The target is a FAD-binding domain-containing protein from Tsukamurella.

Target sequence: MRVAVVGAGIGGLAAASGLQRAGAEVIVLEQAARFLPRGSGLSLFSNGFAALRSLGLEEPVRAVLAEGPPSVPIGTMRADGTMLAAFAPATVADLRVIDRTDLHRALLSGLAPDTVRPGIRVEGLSSGTLDLGPSGLLEDAHVIVGADGIRSRVRGSHAGDPGAAYCGYGAWRGITDTPVVLPDGGETFGRGERFGYMPLRDGRVYWFAVRPSQADDLPEPGELHERYGAWHDPIPEILAATDLSRAGYQPTERLAHPLRTYSRGQATLVGDAAHAMPPTLGQGANLALEDAAVLVSLLRPLASDPDPREVPARLSAYDKARRPRTQRIARQAHLLGAAGQWDSPGVAFARDLALRLAPDRLLDRAFRLPQRWSPPD

Starting minibinder sequence: EEPVLTDKDLRIILDFLEEYREDVEESAEEDGDDDDRDFFKEEANFVDGYMDVVSEIYNRNKKKRKRR

Structure prediction before any mutation:
Amino acid sequence: MRVAVVGAGIGGLAAASGLQRAGAEVIVLEQAARFLPRGSGLSLFSNGFAALRSLGLEEPVRAVLAEGPPSVPIGTMRADGTMLAAFAPATVADLRVIDRTDLHRALLSGLAPDTVRPGIRVEGLSSGTLDLGPSGLLEDAHVIVGADGIRSRVRGSHAGDPGAAYCGYGAWRGITDTPVVLPDGGETFGRGERFGYMPLRDGRVYWFAVRPSQADDLPEPGELHERYGAWHDPIPEILAATDLSRAGYQPTERLAHPLRTYSRGQATLVGDAAHAMPPTLGQGANLALEDAAVLVSLLRPLASDPDPREVPARLSAYDKARRPRTQRIARQAHLLGAAGQWDSPGVAFARDLALRLAPDRLLDRAFRLPQRWSPPD
Amino acid sequence: EEPVLTDKDLRIILDFLEEYREDVEESAEEDGDDDDRDFFKEEANFVDGYMDVVSEIYNRNKKKRKRR
């Protein structure tokens, strides 16, 4: 079975590796000429690990992770450092934060040499033919996997693409250059602003700072000390330990509306191409891995013995298995992200009070429920 | 210390809670696992109780504003 994967992100690499291990002939078309480190981190939960296990990718990913969960309390805080809510240790037992570069490299290690074709921008898809621009046409794929992010050209080749919508806030992200000793981890809520931080295996700290912005704002790194320098310890130290010129700023975006289907004919979508959401629940990468695991499971019987007539039915089964769950989580990520940006004293107090009043059992279950997912096999 | 909840603040909070509660109800109707349905029911009950708490704070604040 010949498979073209459009995009070499988390979902694309995971799907490609799983299909190649199953016996498919796979190419990955990536527009970037090379991978560049971005100083960004990801949270992996038990659902992401279950997907990695199903794909045969758990071992190389765990080789670059901490052996255990964070050794500090994980929860939500006020700007003065007061803990509003903390997760039970069991609820975060499987949580690992990873440098995005390390995860990408680990997933890439599962592919045969020359599977990834960098510097090829897919411009569109028409009747099973990929337009590669200057690189020509690709006409002979049995399956096309759109893993090309929120700006997906594979998704955009279908009528009714809703496009991206701006959420009203943007985020700085970075990783400290040196280790920082943390008393805790998680997210601090201010008024209209949030700051989150989590340890990596080597003691460096992944952090993010969420602030209101216009869609076209291009803030300078210097604002970080002005905005967050008076927040509780260790936030000023985290910023001081970071080369802020390497911190990245991006507006927060989501799909404007949920898709009616992830699949059409021989084409389907994974990850942000299908269900781009605000990062509120830390689930984006985990859901992309789940997408890949389900897709591979449903296509595995065709990998070495292709039947093009069966492809649409199997991709339809993929859509039915993935769309309700991923769209529900996307909806929750949007709603909770908006509440995290409440900026008046009254609404911010009400949010913080809700976190204090919620039963610990309910908070723990809300965080654990997305993690309970298992692959179809 | 409770801050004053304005009429605008109350509208923002209740509109969010109503939308969130509708999402929880839709999730509960789609889920076939008894444990997941019980969780969504508990979540909906918390949201309803919290709407009452917010309304009570607002009513206290309204009395304070009238004294000014």
């Amino acid at each position: 079975m010949r498979v073209a994967v459009v995009g070499a992100g988390i979902g694309g690499l995971a799907a490609a590796s799983g299909l190649q291990r199953a016996g498919a002939e796979v190419i990955v078309l990536e527009q970037a000429a090379r991978f560049l480190p971005r100083g960004s981190g990801l949270s992996l939960f038990s659902n992401g690990f279950a997907a990695l296990r199903s794909l045969g990718l758990e071992e190389p990913v765990r080789a670059v992770l901490a052996e255990g969960p964070p050794s500090v309390p994980i929860g939500t805080m006020r700007a003065d450092g007061t803990m509003l809510a903390a997760f039970a240790p069991a609820t975060v037992a499987d949580l690992r934060v990873i440098d995005r570069t390390d995860l990408h490299r680990a997933l890439l290690s599962g592919l045969a040499p020359d599977t990834v074709r960098p510097g090829i921008r897919v411009e569109g898809l028409s009747s099973g033919t990929l337009d590669l621009g200057p690189s020509g046409l690709l006409e002979d794929a049995h399956v096309i996997v759109g893993a090309d992010g929120i700006r997906s050209r594979v998704r955009g080749s279908h009528a009714g693409d809703p496009g991206a919508a701006y959420c009203g806030y943007g985020a700085w992200r970075g990783i400290t250059d040196t280790p920082v000793v943390l008393p805790d981890g998680g997210e601090t809520f201010g008024r209209g602003e949030r700051f989150g931080y989590m340890p990596l295996r080597d003691g460096r700290v992944y952090w993010f700072a969420v602030r209101p912005s216009q869609a076209d704002d291009l803030p300078e790194p210097g604002e970080l000390h002005e905005r967050y320098g008076a927040w509780h310890d260790p936030i000023p130290e985290i910023l001081a330990a970071t080369d802020l010129s390497r911190a990245g700023y991006q507006p927060t975006e989501r799909l404007a509306h949920p898709l009616r289907t992830y699949s059409r004919g021989q084409a389907t979508l994974v990850g942000d191409a299908a269900h781009a959401m605000p990062p509120t629940l830390g689930q984006g990468a985990n859901l992309a891995l789940e997408d890949a695991a389900v897709l591979v499971s449903l296509l595995r019987p065709l990998a070495s013995d292709p039947d093009p007539r069966e492809v649409p039915a199997r991709l339809s089964a993929y859509d039915k298995a993935r769309r309700p769950r991923t769209q529900r989580i996307a909806r929750q990520a949007h709603l909770l992200g908006a509440a995290g940006q409440w900026d008046s004293p009254g609404v911010a107090f009400a949010r913080d009070l809700a976190l204090r009043l919620a039963p610990d059992r309910l908070l723990d279950r809300a965080f654990r429920l997305p993690q309970r997912w298992s692959p179809p096999d | 210390e409770e801050p004053v909840l304005t009429d605008k603040d109350l509208r923002i909070i209740l509109d969010f809670l109503e939308e969130y509660r509708e999402d929880v109800e839709e999730s509960a109707e789609e889920d076939g696992d008894d444990d997941d349905r019980d969780f969504f029911k508990e979540e909906a009950n918390f949201v309803d109780g919290y709407m009452d708490v917010v309304s009570e704070i607002y009513n206290r604040n309204k009395k304070k504003r009238k004294r000014r």

Every structure and outcome here comes from computational prediction, not from an assay.

## Design 1: L5E and S27N

With L5E and S27N installed, the binder is predicted to be far inferior to the starting sequence, which remains the template (the best design so far, on which edits are made). Binder L5, in the N-terminal loop, rests on target G346, whereas glutamate finds no lasting partner. Binder E2, P3 and I13 lose contacts too, suggesting that the charge unsettles a nonpolar patch. In helix 1, N27 presses closer to target R328, which also gains a salt bridge from binder D31, but these gains do not compensate.

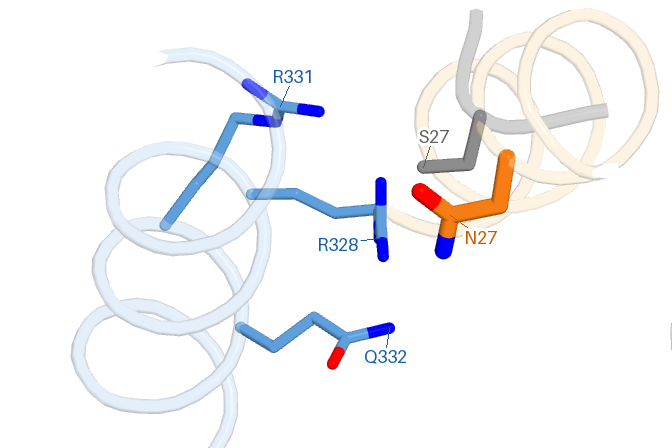
S27N beside target R328, R331 and Q332, with the old side chain in gray, the new one in orange and target residues in blue. Each close-up shows one of several predicted models, with close polar atoms joined by dashes; the text goes by what most predictions agree on, which may be fewer bonds.

## Design 2: D9Q and E26A

As for D9Q with E26A, the binder is expected to hold the target far more loosely than the template does. Binder D9 hydrogen-bonds to target S344 and lies against G346 and V347, while binder E26 forms a salt bridge with target R331. The edits remove a charge near each end of helix 1, which may loosen its anchoring, but the new complex is too uncertain to show this.

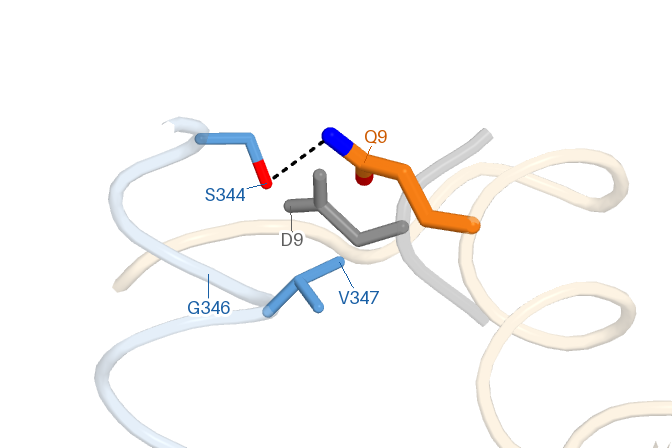
D9Q with target S344, G346 and V347.

## Design 3: F16M and D36L

For F16M with D36L, the computed verdict is far worse. The ring of binder F16 spans target L335, A339 and W342; the slimmer methionine reaches only W342. In helix 2, binder position 36 trades a salt bridge with target R372 for nonpolar contact with L369. Either the lost ring or the lost charge pair could be responsible.

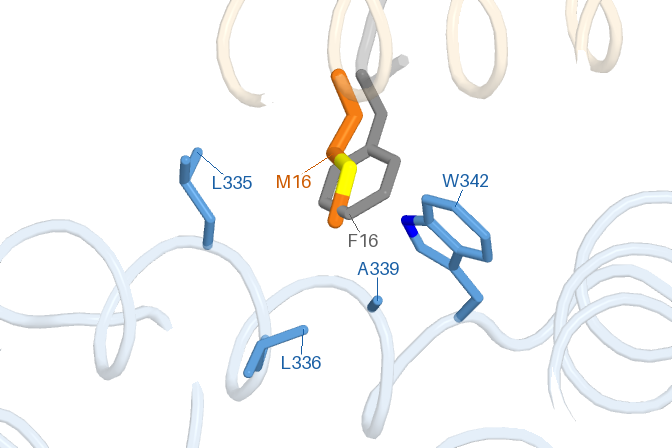
F16M among target L335, L336, A339 and W342.

## Design 4: Y20E, E42Y and F46Y

With Y20E, E42Y and F46Y, predicted binding goes down sharply. In the template, binder Y20 grazes target L335 and L336, binder E42 pairs with target R361, and binder F46 lies across target L357, A358, P359 and L362. Putting a charge beside leucines while removing a salt bridge is plausibly costly, although the edited binder cannot be placed reliably.

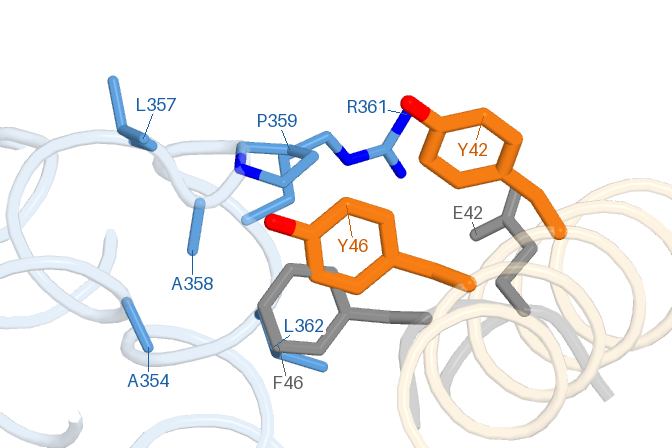
F46Y and E42Y with target L357, A358, P359, R361 and L362.

## Design 5: E1I and D35W

The variant carrying E1I and D35W shows reduced binding in the prediction. Binder E1 only brushes target F349, and isoleucine makes no stable contact. Binder D35 has a backbone hydrogen bond with target R365, which tryptophan gives up for glancing contact with R368 and R372. Nearby, binder F39 loses target L362. Both new hydrophobic side chains seem to find little surface to cover.

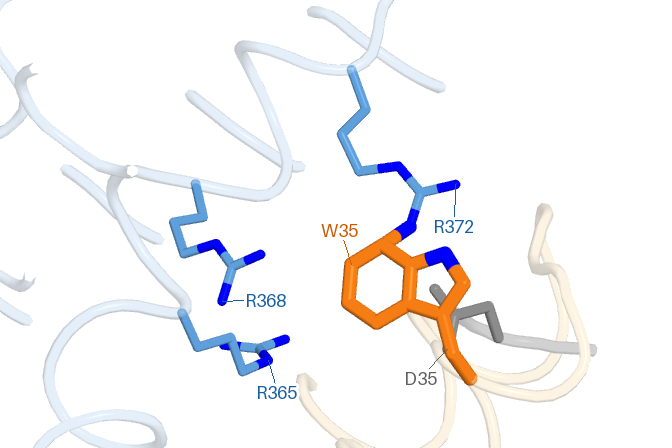
D35W near target R365, R368 and R372.

## Design 6: D23F and F40Y

When introduced together, D23F and F40Y improve predicted binding, and this design becomes the template. Binder D23 offers a salt bridge to target R331; phenylalanine instead lies along R328, R331, Q332 and L335. Arginine and glutamine have hydrocarbon stems and flat end groups, so a polar-looking surface can seat a ring. Binder Y20 also gains a hydrogen bond to target Q332, while Y40 keeps the contact F40 has with target L369. The contacts point toward F23, but neither edit is tested alone.

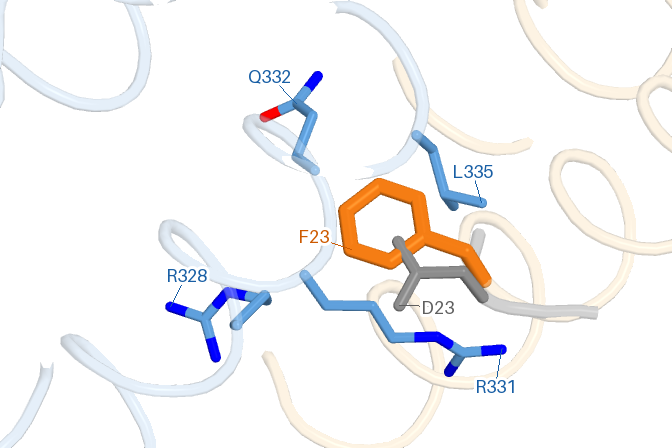
D23F against target R328, R331, Q332 and L335.

## Design 7: E19I and D33E

With E19I and D33E in place, the design is expected to be an inferior binder. Isoleucine at binder position 19 meets target L335, just as glutamate does. Binder D33, in the loop between the helices, forms a salt bridge with target R372 that the longer E33 fails to keep, suggesting that reach matters as well as charge. Neighbouring salt bridges rearrange, and binder I12 and I13 both lose target W342.

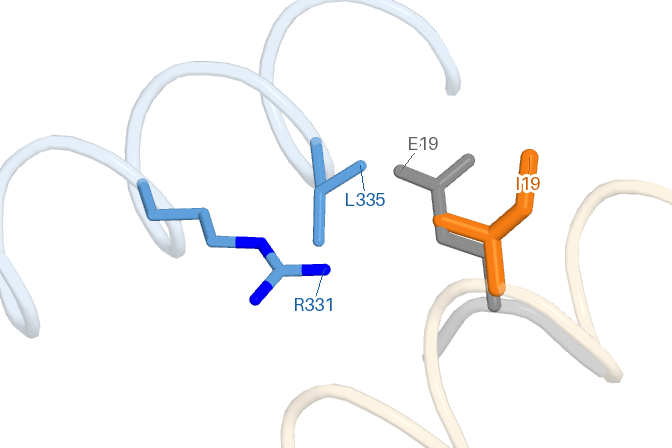
E19I beside target R331 and L335.

## Design 8: D9L, D33P and F46Y

In the case of D9L, D33P and F46Y, modelled binding is far looser. Leucine cannot reproduce the side-chain hydrogen bonding of binder D9 at target S344, nor can proline replace the salt bridge from binder D33 to target R372. Tyrosine adds a hydroxyl to the ring beside target A354 and A358. The polar losses are a reasonable explanation, but no dependable arrangement of the complex emerges to confirm it.

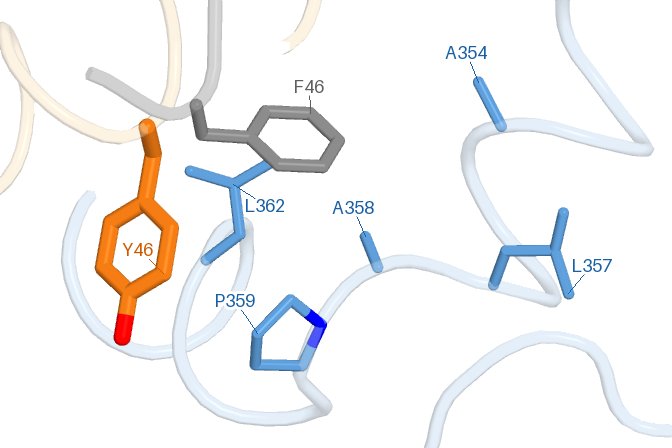
F46Y with target A354, L357, A358, P359 and L362.

## Design 9: I12T, E22A and S27E

For I12T, E22A and S27E, the prediction is weaker binding. Each binder position keeps its target partners: W342 and V347 for T12, a faint touch of R331 for A22, and R328 for E27. These contacts therefore explain little, though threonine offers less nonpolar surface than isoleucine. Elsewhere, binder Y20 and F23 lose target L335, and Y20 loses its hydrogen bond to target Q332, perhaps because helix 1 shifts.

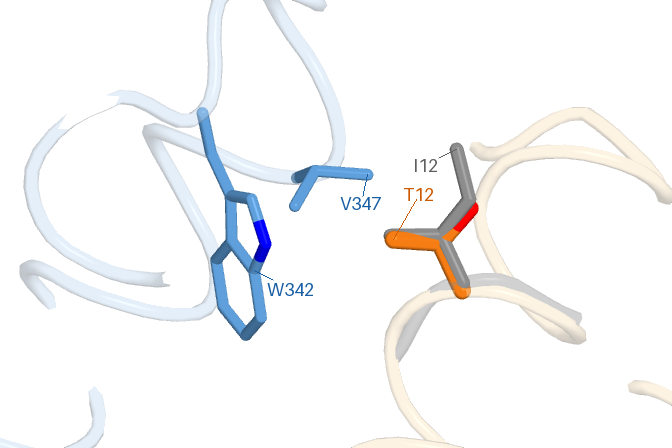
I12T against target W342 and V347.

## Design 10: D31S and Y50F

With D31S and Y50F, computed binding goes up, and both edits enter the template. Binder position 31 has no persistent target contact before or after. Binder Y50 hydrogen-bonds to the backbone of target A350 and sits on L353, A354 and L357. Phenylalanine gives up that bond but nestles against all four residues. This patch of alanines and leucines may prefer a wholly nonpolar ring, although an indirect contribution from S31 remains possible.

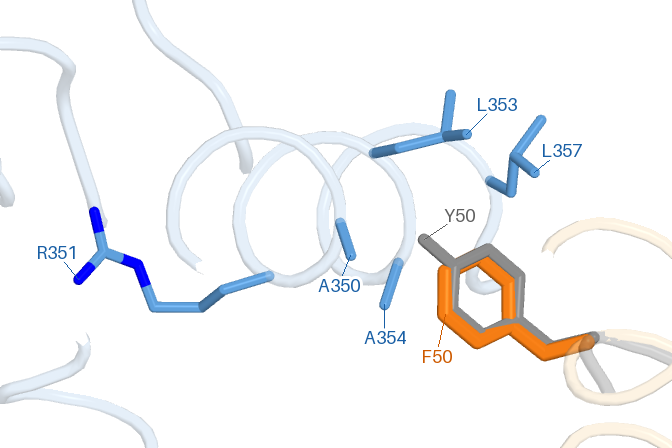
Y50F among target A350, R351, L353, A354 and L357.

## Design 11: E26Y, E43R and F50R

The variant with E26Y, E43R and F50R shows greatly reduced predicted binding. Arginine at binder position 50 abandons the patch that F50 covers, consistent with a preference for nonpolar groups there. Binder position 26 exchanges its salt bridge with target R331 for contact with R328, while position 43 still only skims target L362. All three edits also make the binder less negative, which probably suits this arginine-rich site poorly.

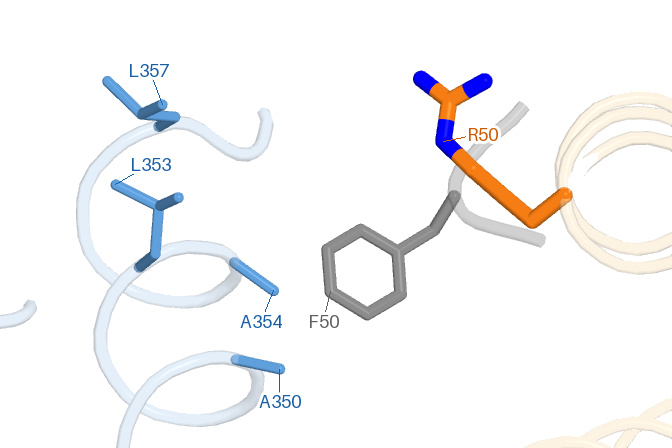
F50R with target A350, L353, A354 and L357.

## Design 12: I12R and F46Y

When introduced into the template, I12R and F46Y have no clear effect on predicted binding, and the pair is not kept. Binder R12 leaves target W342, retains V347 and gains a salt bridge with D343. Binder Y46 preserves most of the ring's packing and adds hydrogen bonds to the backbone of target A354 and A358, but binder F50 loses target L353 and L357. Gains and losses may cancel.

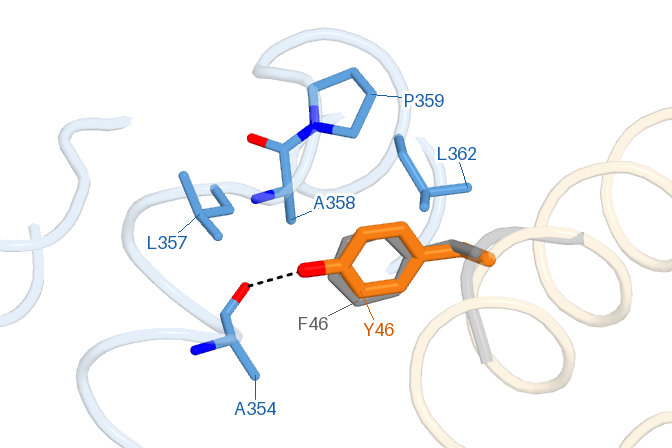
F46Y beside target A354, L357, A358, P359 and L362.

## Design 13: D9Y, F23M and Y40W

With D9Y, F23M and Y40W installed, the binder is predicted to be far inferior. The edits replace the small acid bonded to target S344, remove the ring lying along target R328, R331, Q332 and L335, and enlarge the ring on target L369. The resulting complex is too uncertain to apportion blame. As in designs 2 and 8, replacing binder D9 accompanies a large decline, though always alongside other edits.

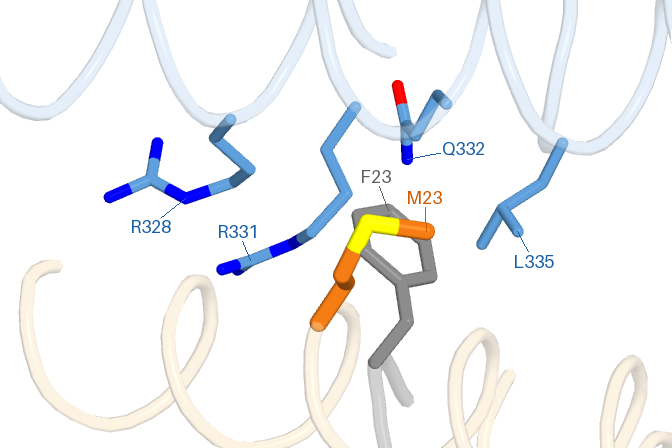
F23M with target R328, R331, Q332 and L335.

## Design 14: L5I, F46Y and G49W

As for L5I, F46Y and G49W, the binder is expected to hold the target more tightly, and it becomes the template. Binder G49 has no regular partner, whereas tryptophan reaches target L357, which binder F50 relinquishes. Binder Y46 again hydrogen-bonds to the backbone of target A354 and A358, and binder I5 touches target G346 more lightly than leucine does. The two new rings plausibly supply the gain, but neither is isolated. Y46 is evidently tolerated, so the declines in designs 4 and 8 probably stem from its companion edits.

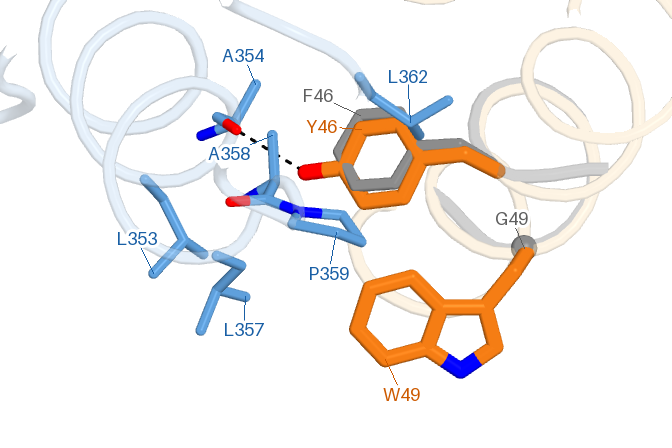
F46Y and G49W around target L353, A354, L357, A358, P359 and L362.

## Design 15: E22D and D36E

For E22D with D36E, the computed verdict is no appreciable difference, and the template stands. Shortening binder E22 costs its salt bridge with target R331. Lengthening binder D36 trades salt bridges with target R365 and R372 for contact with L369. New contacts from binder F23, S27 and D35 to target L335, R328 and R365, respectively, may offset these losses.

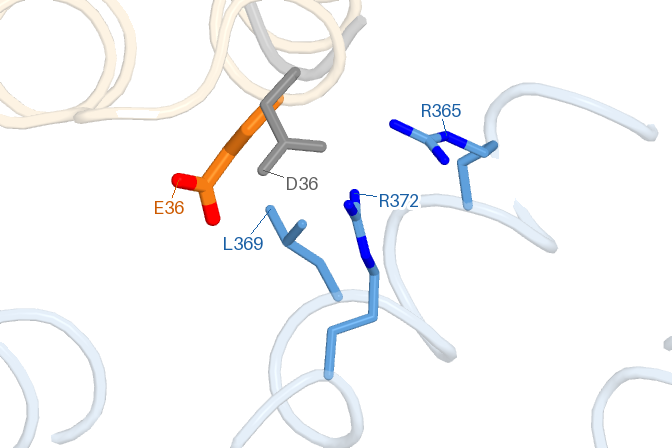
D36E near target R365, L369 and R372.

## What the predictions favor

The best overall is design 14, predicted to bind far better than the start, with a confidently modelled interface. It carries L5I, D23F, D31S, F40Y, F46Y, G49W and Y50F.

Final sequence: EEPVITDKDLRIILDFLEEYREFVEESAEESGDDDDRDFYKEEANYVDWFMDVVSEIYNRNKKKRKRR

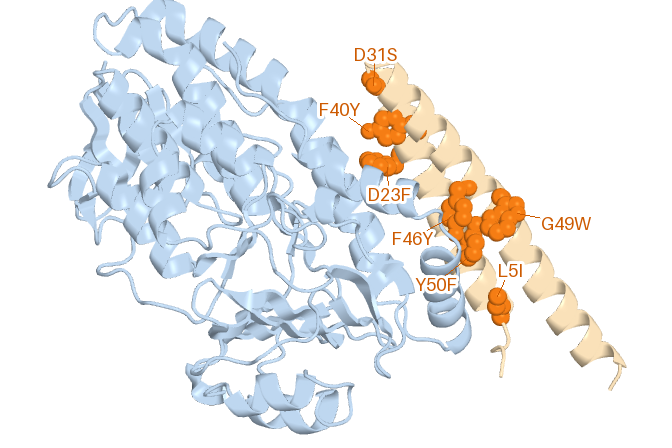
The final complex, with the target in pale blue, the binder in pale orange and side chains that differ from the start as orange spheres.

The predictions favor a hydrophobic, largely aromatic face across both binder helices. On helix 1, I12, I13 and F16 gather around target W342, while binder Y20 bonds to target Q332 and binder F23 lies along target R328 and R331. On helix 2, F39 and Y40 meet target L369, and binder Y46, W49 and F50 cover the target stretch from A350 to L362. A hydroxyl fits at binder position 46, where it reaches the target backbone, while a plain ring appears preferable at 50.

Around this face, the predictions favor acidic binder residues: D9 for target S344, E26 for target R331, D33 for target R372 and E42 for target R361. Positions 22 and 36 tolerate a joint swap of one acid for the other. Because the edits come in groups, the cautions are inferences: avoid charge at binder positions 5, 20 and 50, loss of the rings at 16 and 23, bulk at 35, and replacement of the short aspartates at 9 and 33.